Reading a minibinder against a deazaflavin-dependent oxidoreductase, mutation by mutation

The target is a deazaflavin-dependent oxidoreductase of the nitroreductase family, from Streptomycetaceae. The binder is a 68-residue helical minibinder. Every structure and every binding outcome below comes from computation; none of it has been measured at the bench.

Target sequence: MSEATERVERNQLVINQFRANGGVLGGGGLPMLLLTTTGARTGRRLTSPMAYATDGDRLIVFAANGGRPQNPNWLHNLRAAPDAHVEVGTDSFDVRATITEGAERDRLWAAQLRTAPFFADFQARAGRTIPVVALTRV

Starting binder: MTIIELMDKYFDGTGGDQYLMVWFMQKAYELGLKTDEDYYKLLKEFRKELPPSEAKILEEVIEAWEKR

The predicted pose of the binder on its target:
Amino acid sequence: MSEATERVERNQLVINQFRANGGVLGGGGLPMLLLTTTGARTGRRLTSPMAYATDGDRLIVFAANGGRPQNPNWLHNLRAAPDAHVEVGTDSFDVRATITEGAERDRLWAAQLRTAPFFADFQARAGRTIPVVALTRV
Amino acid sequence: MTIIELMDKYFDGTGGDQYLMVWFMQKAYELGLKTDEDYYKLLKEFRKELPPSEAKILEEVIEAWEKR
């Protein structure tokens, strides 16, 4: 079995757990969602579990990529196709993604640091400004 | 090379692995862990609580760290 196939299988197991447990993953305590984006090169849908915050009616996700210097694939997908799908808890709905900038981005990042201070370590290791993406239900 | 840098080498950014890094760092923060030795011990305990696919990638990191 190829390394790429193993990674797809691991991602699917996490997705299955999310759905089976009413949208709860692990003992980490941060709220999690599933984001389904359209692959920029293939047109195929990719579903990614990630932590999120809220800002009014919007869901906020962070392209921290575990502190890696590269942006995650789902961000590249959203830049090419900003319509996406979200699963939160047992809810499921379509969203439109906006990559936040300037003071809005900084406000949302600061809010994340108040509830999850270890994101500062992700920022320090990444060596890039971590994009902060707002997801608006459509 | 730190153990976090080694984890970055073995983790890929496709979603499942990214969420493992968030889990790990949150747990490390809650426990006040600060050193590679502390993180290494946490990795060994953390793999025991994961599905086999995630446990395998942590095993690879653990083995690489031990052989450094």

The chemical problem is that this site asks for several things at once. The target offers positive charge at R7, R10, R68 and R125, with acids E6 and D121 close by. It has a greasy, partly aromatic patch around L30, F118 and F122, and a glycine-rich loop, G26 to G29, with little side chain to grip. Polar N65, N73 and S48 line other parts of the site. The starting binder lays helix 2 across much of this. Its Y19, V22, M25 and Y29 cover hydrophobic ground, W23 rests on the glycine loop, and D8, D12 and D17 face arginines. Each trial below is compared with the parent sequence, meaning the best design so far.

1. Trial 1 is M25L, in the middle of helix 2. Here is the call for M25L: predicted binding is down. In the parent sequence, binder M25 lies against target F118, D121 and F122. The model doesn't place the leucine version confidently, so there are no new contacts to compare. My inference is that the longer, more flexible methionine fills this partly aromatic patch better than the shorter, branched leucine. The parent sequence is unchanged.

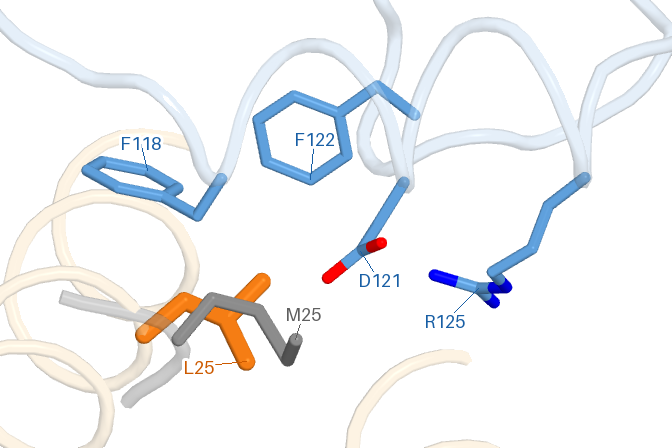
Close-up of M25L, with the old side chain gray, the new one orange and target residues F118, D121, F122 and R125 blue. Throughout, dashed lines are the polar contacts of just the one model drawn; the text goes by what most predictions agree on, which may be fewer bonds.

2. Trial 2 is D17T, near the start of helix 2. If D17T is applied to the binder, binding is predicted to stay about flat. Binder D17 forms a salt bridge with target R10, and threonine, having no charge, makes no lasting contact with the target. Elsewhere, binder I57 on helix 4 moves onto R10, which may offset part of the loss. The parent sequence keeps D17.

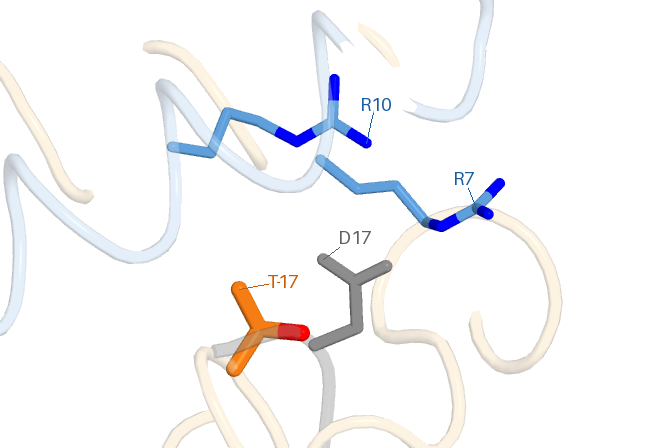
Close-up of D17T with target residues R7 and R10.

3. Trial 3 pairs I4R on helix 1 with F11E in the loop after it. Annotation for the binder: the pair is predicted to make it bind the target about equally well. Binder I4 sits on target R125. R4 still touches R125, now with like charges close together, but it also forms a salt bridge with D121 and hydrogen-bonds to the backbone of G66. At position 11, the parent's backbone hydrogen bond to R68 is lost, and E11 finds no stable partner. The whole pose shifts too, so neither mutation can be judged alone. A plausible reading is that R4's attraction to D121 and repulsion from R125 partly cancel. Neither mutation is carried forward.

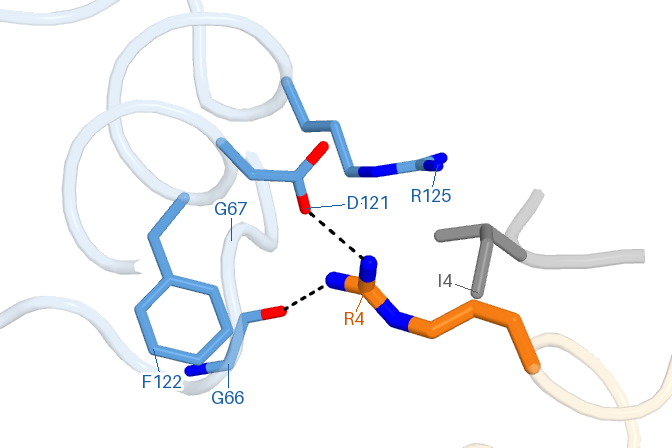
Close-up of I4R with target residues G66, G67, D121, F122 and R125.

4. Trial 4 is W23L, on the helix 2 face that meets the glycine loop. Bottom line on W23L: predicted binding is essentially unaffected. Tryptophan rests on target G26, and so does leucine. Losing the large aromatic ring costs nothing visible, which suggests that the ring isn't earning much here. W23 stays in the parent sequence.

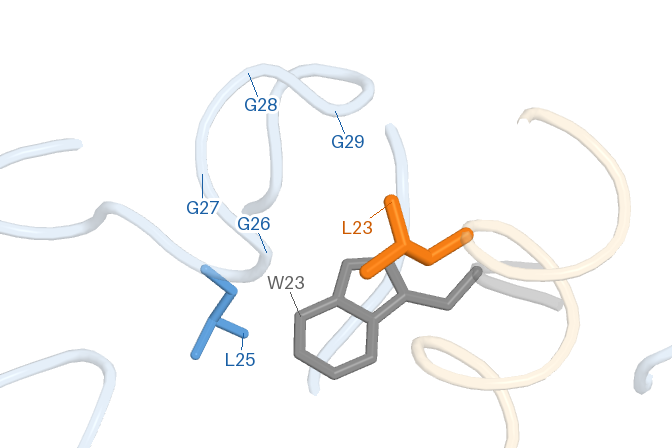
Close-up of W23L with target residues L25, G26, G27, G28 and G29.

5. Trial 5 is W23T, at the same position. Here is the call for W23T: predicted binding is up. The contact moves from target G26 to G27 and G29. Around it, binder Q18 gains a hydrogen bond to N65, K27 gains one to the backbone of G27, and I57 settles on R10. The likely reason is that a compact side chain lets the helix and its neighbors sit better against the loop, although leucine's flat result shows that shrinking the residue isn't enough by itself. T23 joins the parent sequence.

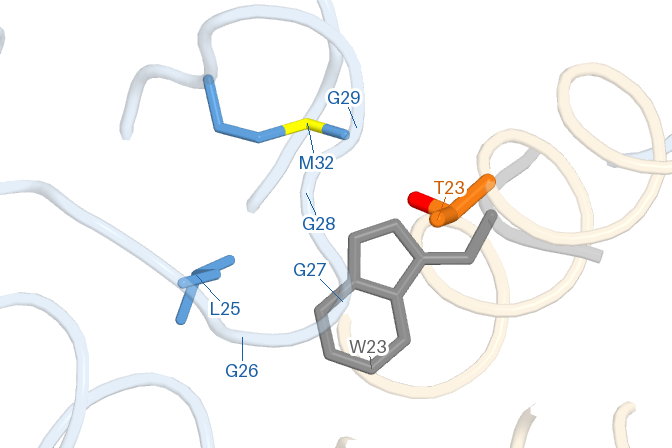
Close-up of W23T with target residues L25, G26, G27, G28, G29 and M32.

6. Trial 6 is K56P, on helix 4. If K56P is applied to the binder, binding is predicted to go down. Binder K56 only grazes target E6, and P56 has no stable contact at all. Binder T14 does pick up a contact with R7, but that doesn't rescue the design. So little is lost at the interface that the cause is probably internal: proline fits poorly within a helix. K56 stays.

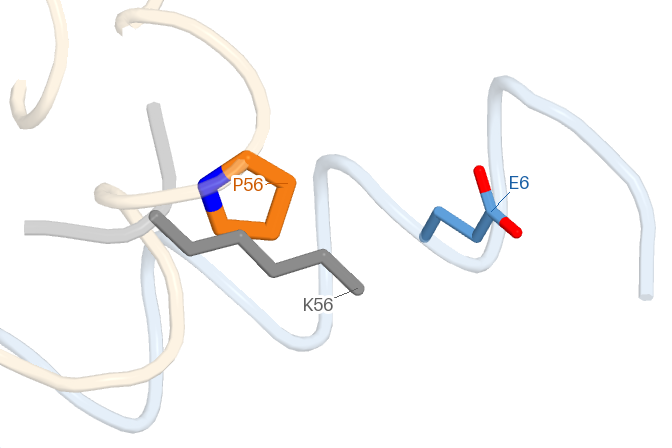
Close-up of K56P with target residue E6.

7. Trial 7 is Q18Y, on helix 2. Annotation for the binder: Q18Y is predicted to make it bind the target worse. Glutamine touches target N65 and hydrogen-bonds to it. Tyrosine reaches further, touching N65, G66 and R68 and hydrogen-bonding to R68, but it gives up the bond to N65. On paper that is more contact, so the contacts don't explain the drop. The parent sequence keeps Q18.

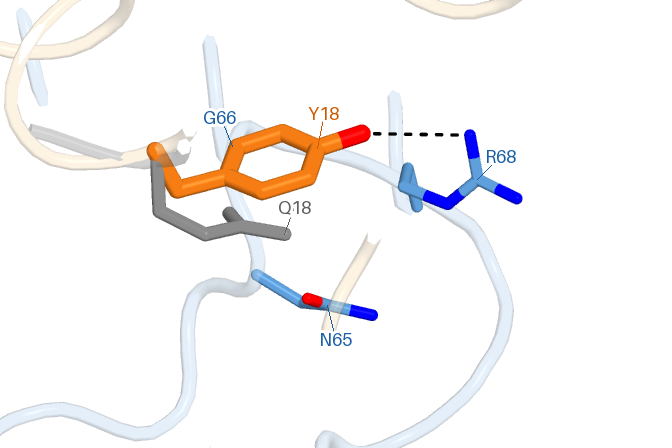
Close-up of Q18Y with target residues N65, G66 and R68.

8. Trial 8 is G13R, in the loop between helices 1 and 2. Bottom line on G13R: poorer predicted binding. Glycine makes no lasting contact here. Arginine gains a salt bridge with target E6 but also lies near R10, which carries the same charge. Meanwhile, binder F11 loses its backbone hydrogen bond to R68, T23 loses G29, and Y29 loses F118. It looks as though a long charged side chain in this loop disturbs contacts that were already working. G13 is retained.

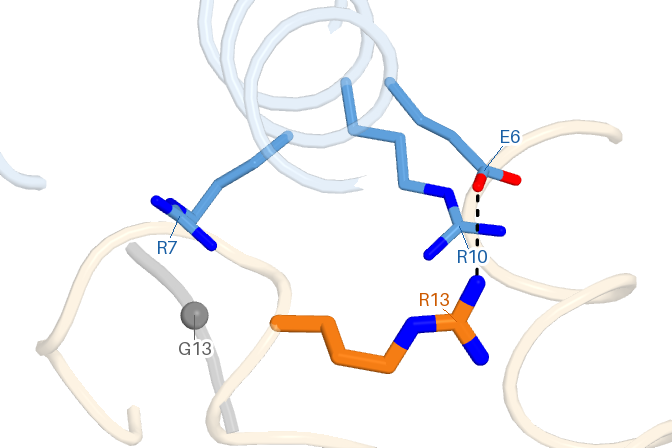
Close-up of G13R with target residues E6, R7 and R10.

9. Trial 9 is V22W, at the center of helix 2. Here is the call for V22W: predicted binding is sharply down. Binder V22 nestles against target F118 and F122. With tryptophan, the model no longer gives a placement it is confident in, so the new contacts can't be read. The simplest inference is size: a space that suits valine may not admit a much larger ring system. The parent sequence keeps V22.

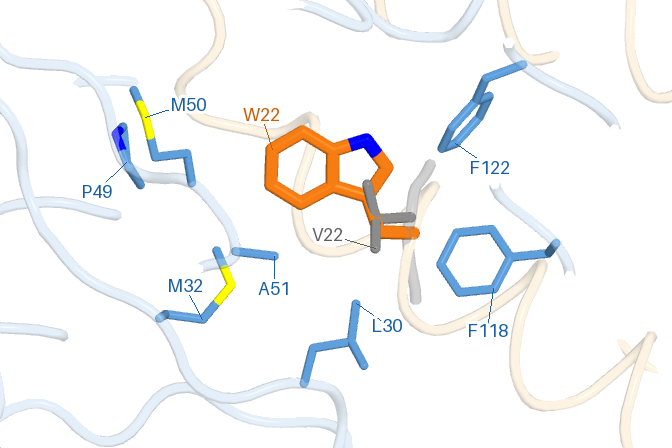
Close-up of V22W with target residues L30, M32, P49, M50, A51, F118 and F122.

10. Trial 10 is T23S, a small change at the position altered in trial 5. If T23S is applied to the binder, binding is predicted to go down. Threonine touches target G27 and G29, while serine only skims G26, G27 and G29. Binder Y29 also loses its contact with F118. Serine keeps the hydroxyl but lacks threonine's methyl group, so that methyl probably supplies useful contact with the loop. T23 stays.

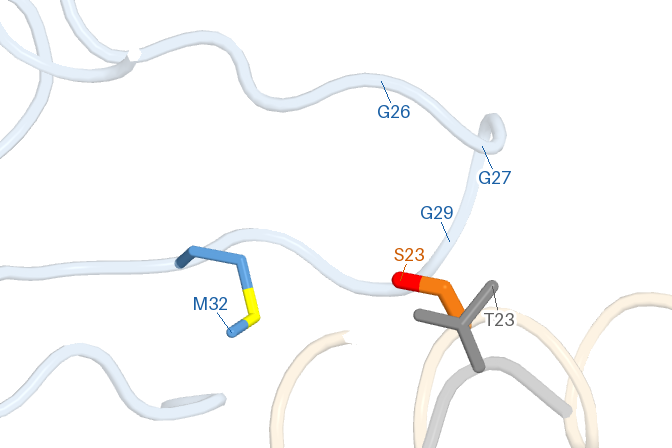
Close-up of T23S with target residues G26, G27, G29 and M32.

11. Trial 11 is Y19N, on helix 2. Annotation for the binder: Y19N is predicted to make it bind the target far worse. Binder Y19 covers target V14, L25 and M32, all hydrophobic. The asparagine version gets no confident placement. A short polar side chain is a poor substitute for a large aromatic one over such a surface, which probably accounts for much of the loss. The parent sequence keeps Y19.

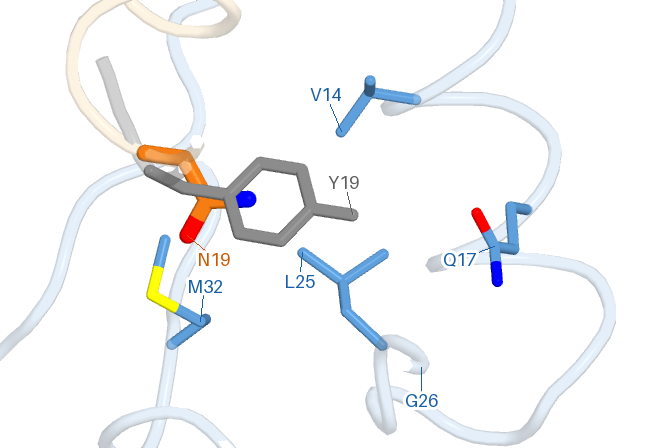
Close-up of Y19N with target residues V14, Q17, L25, G26 and M32.

12. Trial 12 combines Q18E and Q26E, both on helix 2. Bottom line on Q18E with Q26E: predicted binding is roughly unchanged. E18 still touches target N65 but now hydrogen-bonds to the backbone of N65 and G66. E26 trades Q26's hydrogen bond to the backbone of L30 for one to the backbone of G29, and it keeps F118 while swapping L30 for G28. Binder T23 loses G29, while Y19 and M21 gain contacts on the neighboring glycines. Glutamate can hydrogen-bond much as glutamine does, which may be why the pair comes out even. The two weren't separated, and neither is adopted.

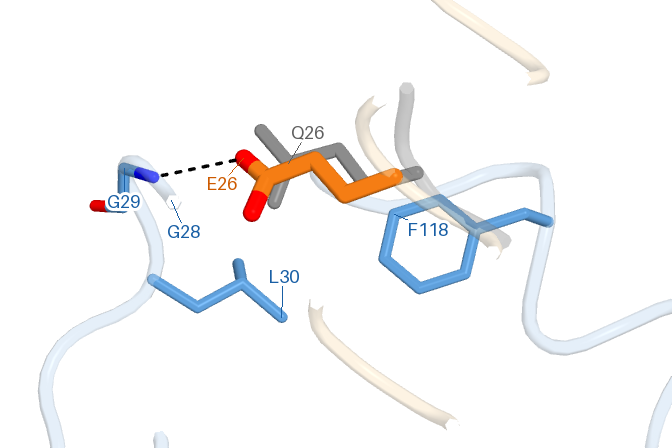
Close-up of Q26E with target residues G28, G29, L30 and F118.

13. Trial 13 is K56L, on helix 4. Here is the call for K56L: predicted binding is up. Lysine barely brushes target E6, and leucine has no stable contact with the target. The one recorded gain is distant, with binder M21 now resting on G66. The contacts don't really explain the improvement; leucine may simply suit the binder's own helix better, but that is a guess. L56 enters the parent sequence.

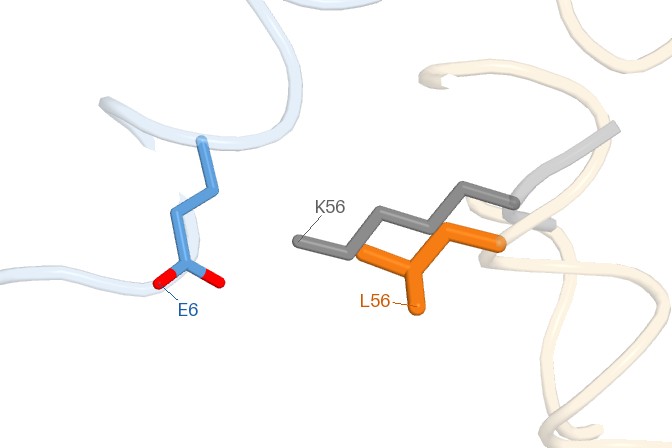
Close-up of K56L with target residue E6.

14. Trial 14 is S53I, at the start of helix 4. If S53I is applied to the binder, binding is predicted to stay about the same. Serine lightly touches target R10 and L13, while isoleucine sits more firmly on L13, a sensible hydrophobic match. Other contacts are reshuffled: binder E60 takes up a salt bridge with R10 as D17 loses its own, and M25 comes away from F118. Local gains and distant losses seem to balance. S53 remains.

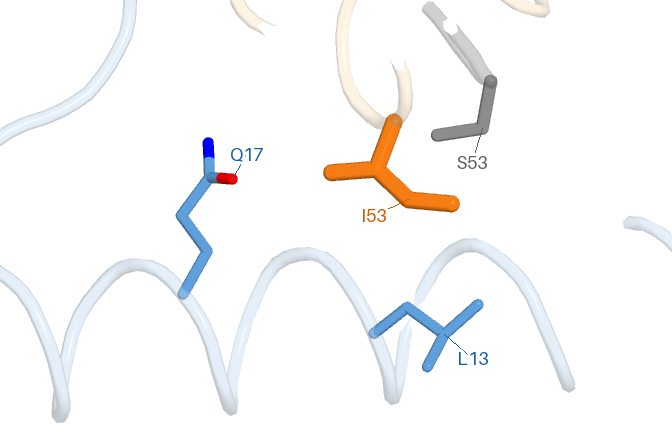
Close-up of S53I with target residues L13 and Q17.

15. Trial 15 is I4F, on helix 1. Annotation for the binder: I4F is predicted to make it bind the target worse. Both isoleucine and phenylalanine rest on target R125, so the direct contact survives. Further away, binder Q26 loses G29, K27 loses G27, and the salt bridge to R10 passes from D17 to E60. The bulkier ring may nudge the binder slightly out of place, though the contacts don't prove it. I4 is kept.

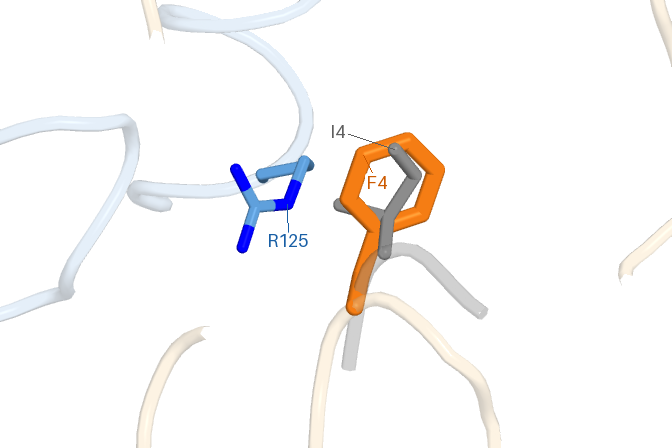
Close-up of I4F with target residue R125.

16. Trial 16 is G13W, back in the first loop. Bottom line on G13W: much poorer predicted binding. Glycine only brushes target N65 and R68, whereas tryptophan covers N65, G66 and R68. In exchange, binder I4 loses R125, T14 loses N11 and M25 loses D121. As with arginine here, new local contact comes with losses elsewhere, which suggests the loop has little room for a large side chain. G13 stays.

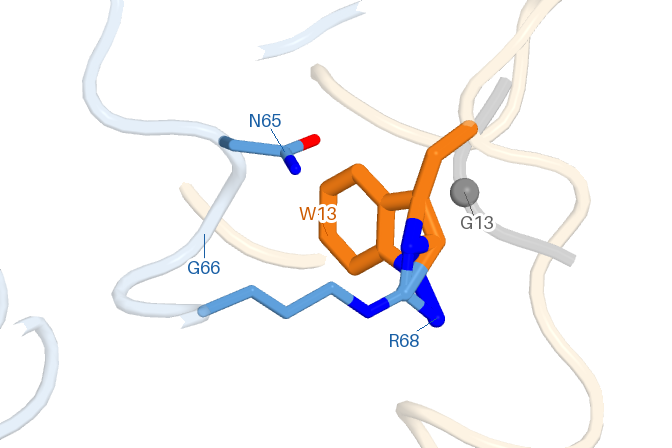
Close-up of G13W with target residues N65, G66 and R68.

17. Trial 17 is G15W, two residues along the same loop. Here is the call for G15W: predicted binding is far down. Glycine lightly touches target N11 and P49. Tryptophan spreads over N11, L46, S48, P49, N73 and W74, hydrogen-bonds to S48, and adds a backbone hydrogen bond to N11. Nearly all the listed changes are gains, so the contacts don't account for the fall. One possibility is that the loop needs glycine's small size or flexibility to hold its shape. The parent sequence keeps G15.

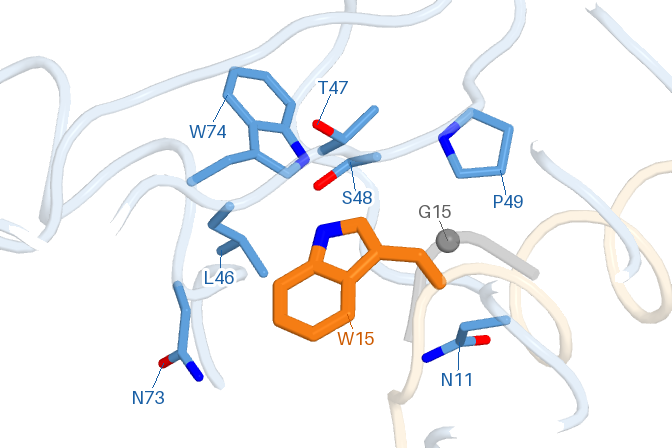
Close-up of G15W with target residues N11, L46, T47, S48, P49, N73 and W74.

18. Trial 18 is Y29K, toward the end of helix 2. If Y29K is applied to the binder, binding is predicted to fall a long way. Tyrosine covers target P117 and F118. Lysine keeps F118 and gains a salt bridge with D121, but loses P117. Binder I4 also comes off R125, and D17 loses its salt bridge with R10. The inference is that one new charge pair doesn't repay the loss of an aromatic ring on this surface. Y29 stays.

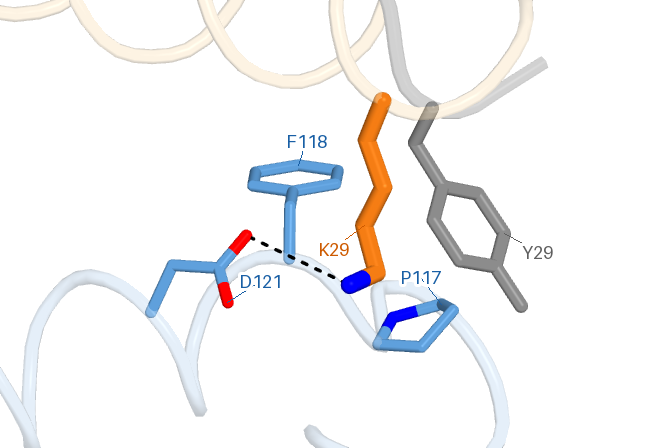
Close-up of Y29K with target residues P117, F118 and D121.

19. Trial 19 pairs T14D in the first loop with L50I in the loop before helix 4. Annotation for the binder: the pair is predicted to make it bind the target better. Binder T14 touches only target N11. D14 instead touches L46, P72 and N73, and its side chain hydrogen-bonds to N73 and to the backbone of N73 and W74, while its own backbone hydrogen-bonds to S48. I50 merely grazes G26 and G27, where L50 had no stable contact. A short, acidic side chain plausibly suits this polar pocket, but the two mutations came together, so the credit can't be assigned with certainty. Both enter the parent sequence.

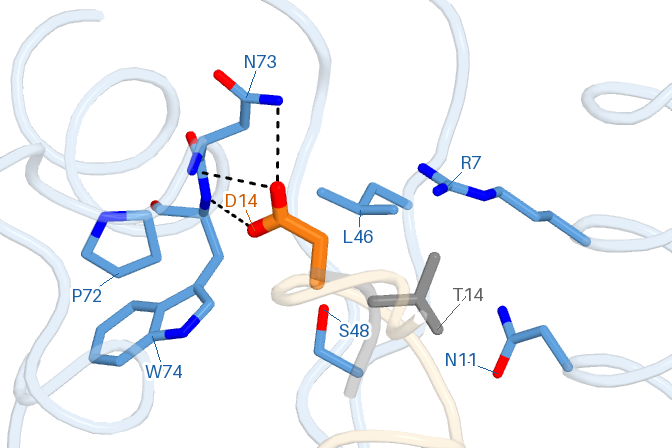
Close-up of T14D with target residues R7, N11, L46, S48, P72, N73 and W74.

The overall best is the design from trial 19, which differs from the start by W23T, K56L, T14D and L50I. It is predicted to bind far better than the starting binder, and its modelled interface is confident.

Final binder: MTIIELMDKYFDGDGGDQYLMVTFMQKAYELGLKTDEDYYKLLKEFRKEIPPSEALILEEVIEAWEKR

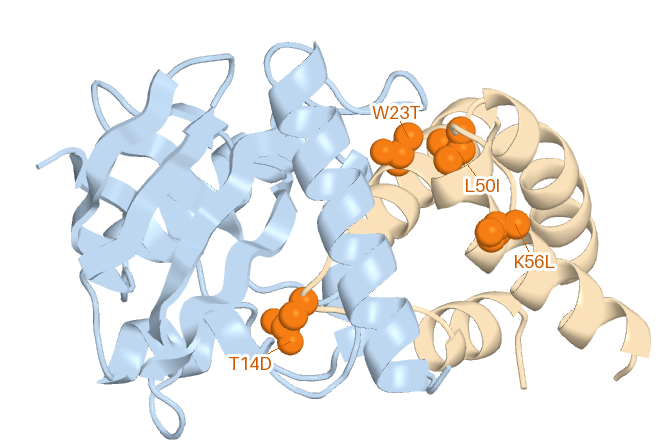
The whole final complex, with the target pale blue, the binder pale orange and the side chains that differ from the start shown as orange spheres.

So what does this target want from a binder? The predictions favor a helix 2 that keeps its hydrophobic residues matched in size to the surface. Y19 belongs over target V14, L25 and M32, and Y29 over P117 and F118; a small polar residue at the first and a lysine at the second are both predicted to be very costly. V22 should stay small between F118 and F122, and M25 is preferred to leucine beside them.

Against the glycine loop, position 23 favors threonine. Tryptophan and leucine are predicted to be weaker and about equal to each other, and serine falls short of threonine. At position 18, glutamine beats tyrosine, while glutamate looks tolerable there and at 26, though those two were only tried together.

In the first loop, keep G13 and G15: every larger residue tried there is predicted to hurt, even when it adds contacts. Between them, an aspartate at 14 looks promising for the polar pocket around S48, N73 and W74, with the caveat that L50I came with it.

Charge needs a more careful reading. D8 and D17 pair with target arginines in the final model, yet replacing D17 with threonine made little predicted difference, so that salt bridge isn't clearly essential. At position 4, isoleucine is preferred to phenylalanine, and arginine was about neutral alongside F11E. On helix 4, position 56 favors leucine and disfavors proline, probably for the binder's own sake rather than for any contact with the target. The broadest lesson is that extra contact isn't the same as better predicted binding: a new side chain has to fit without disturbing the contacts around it.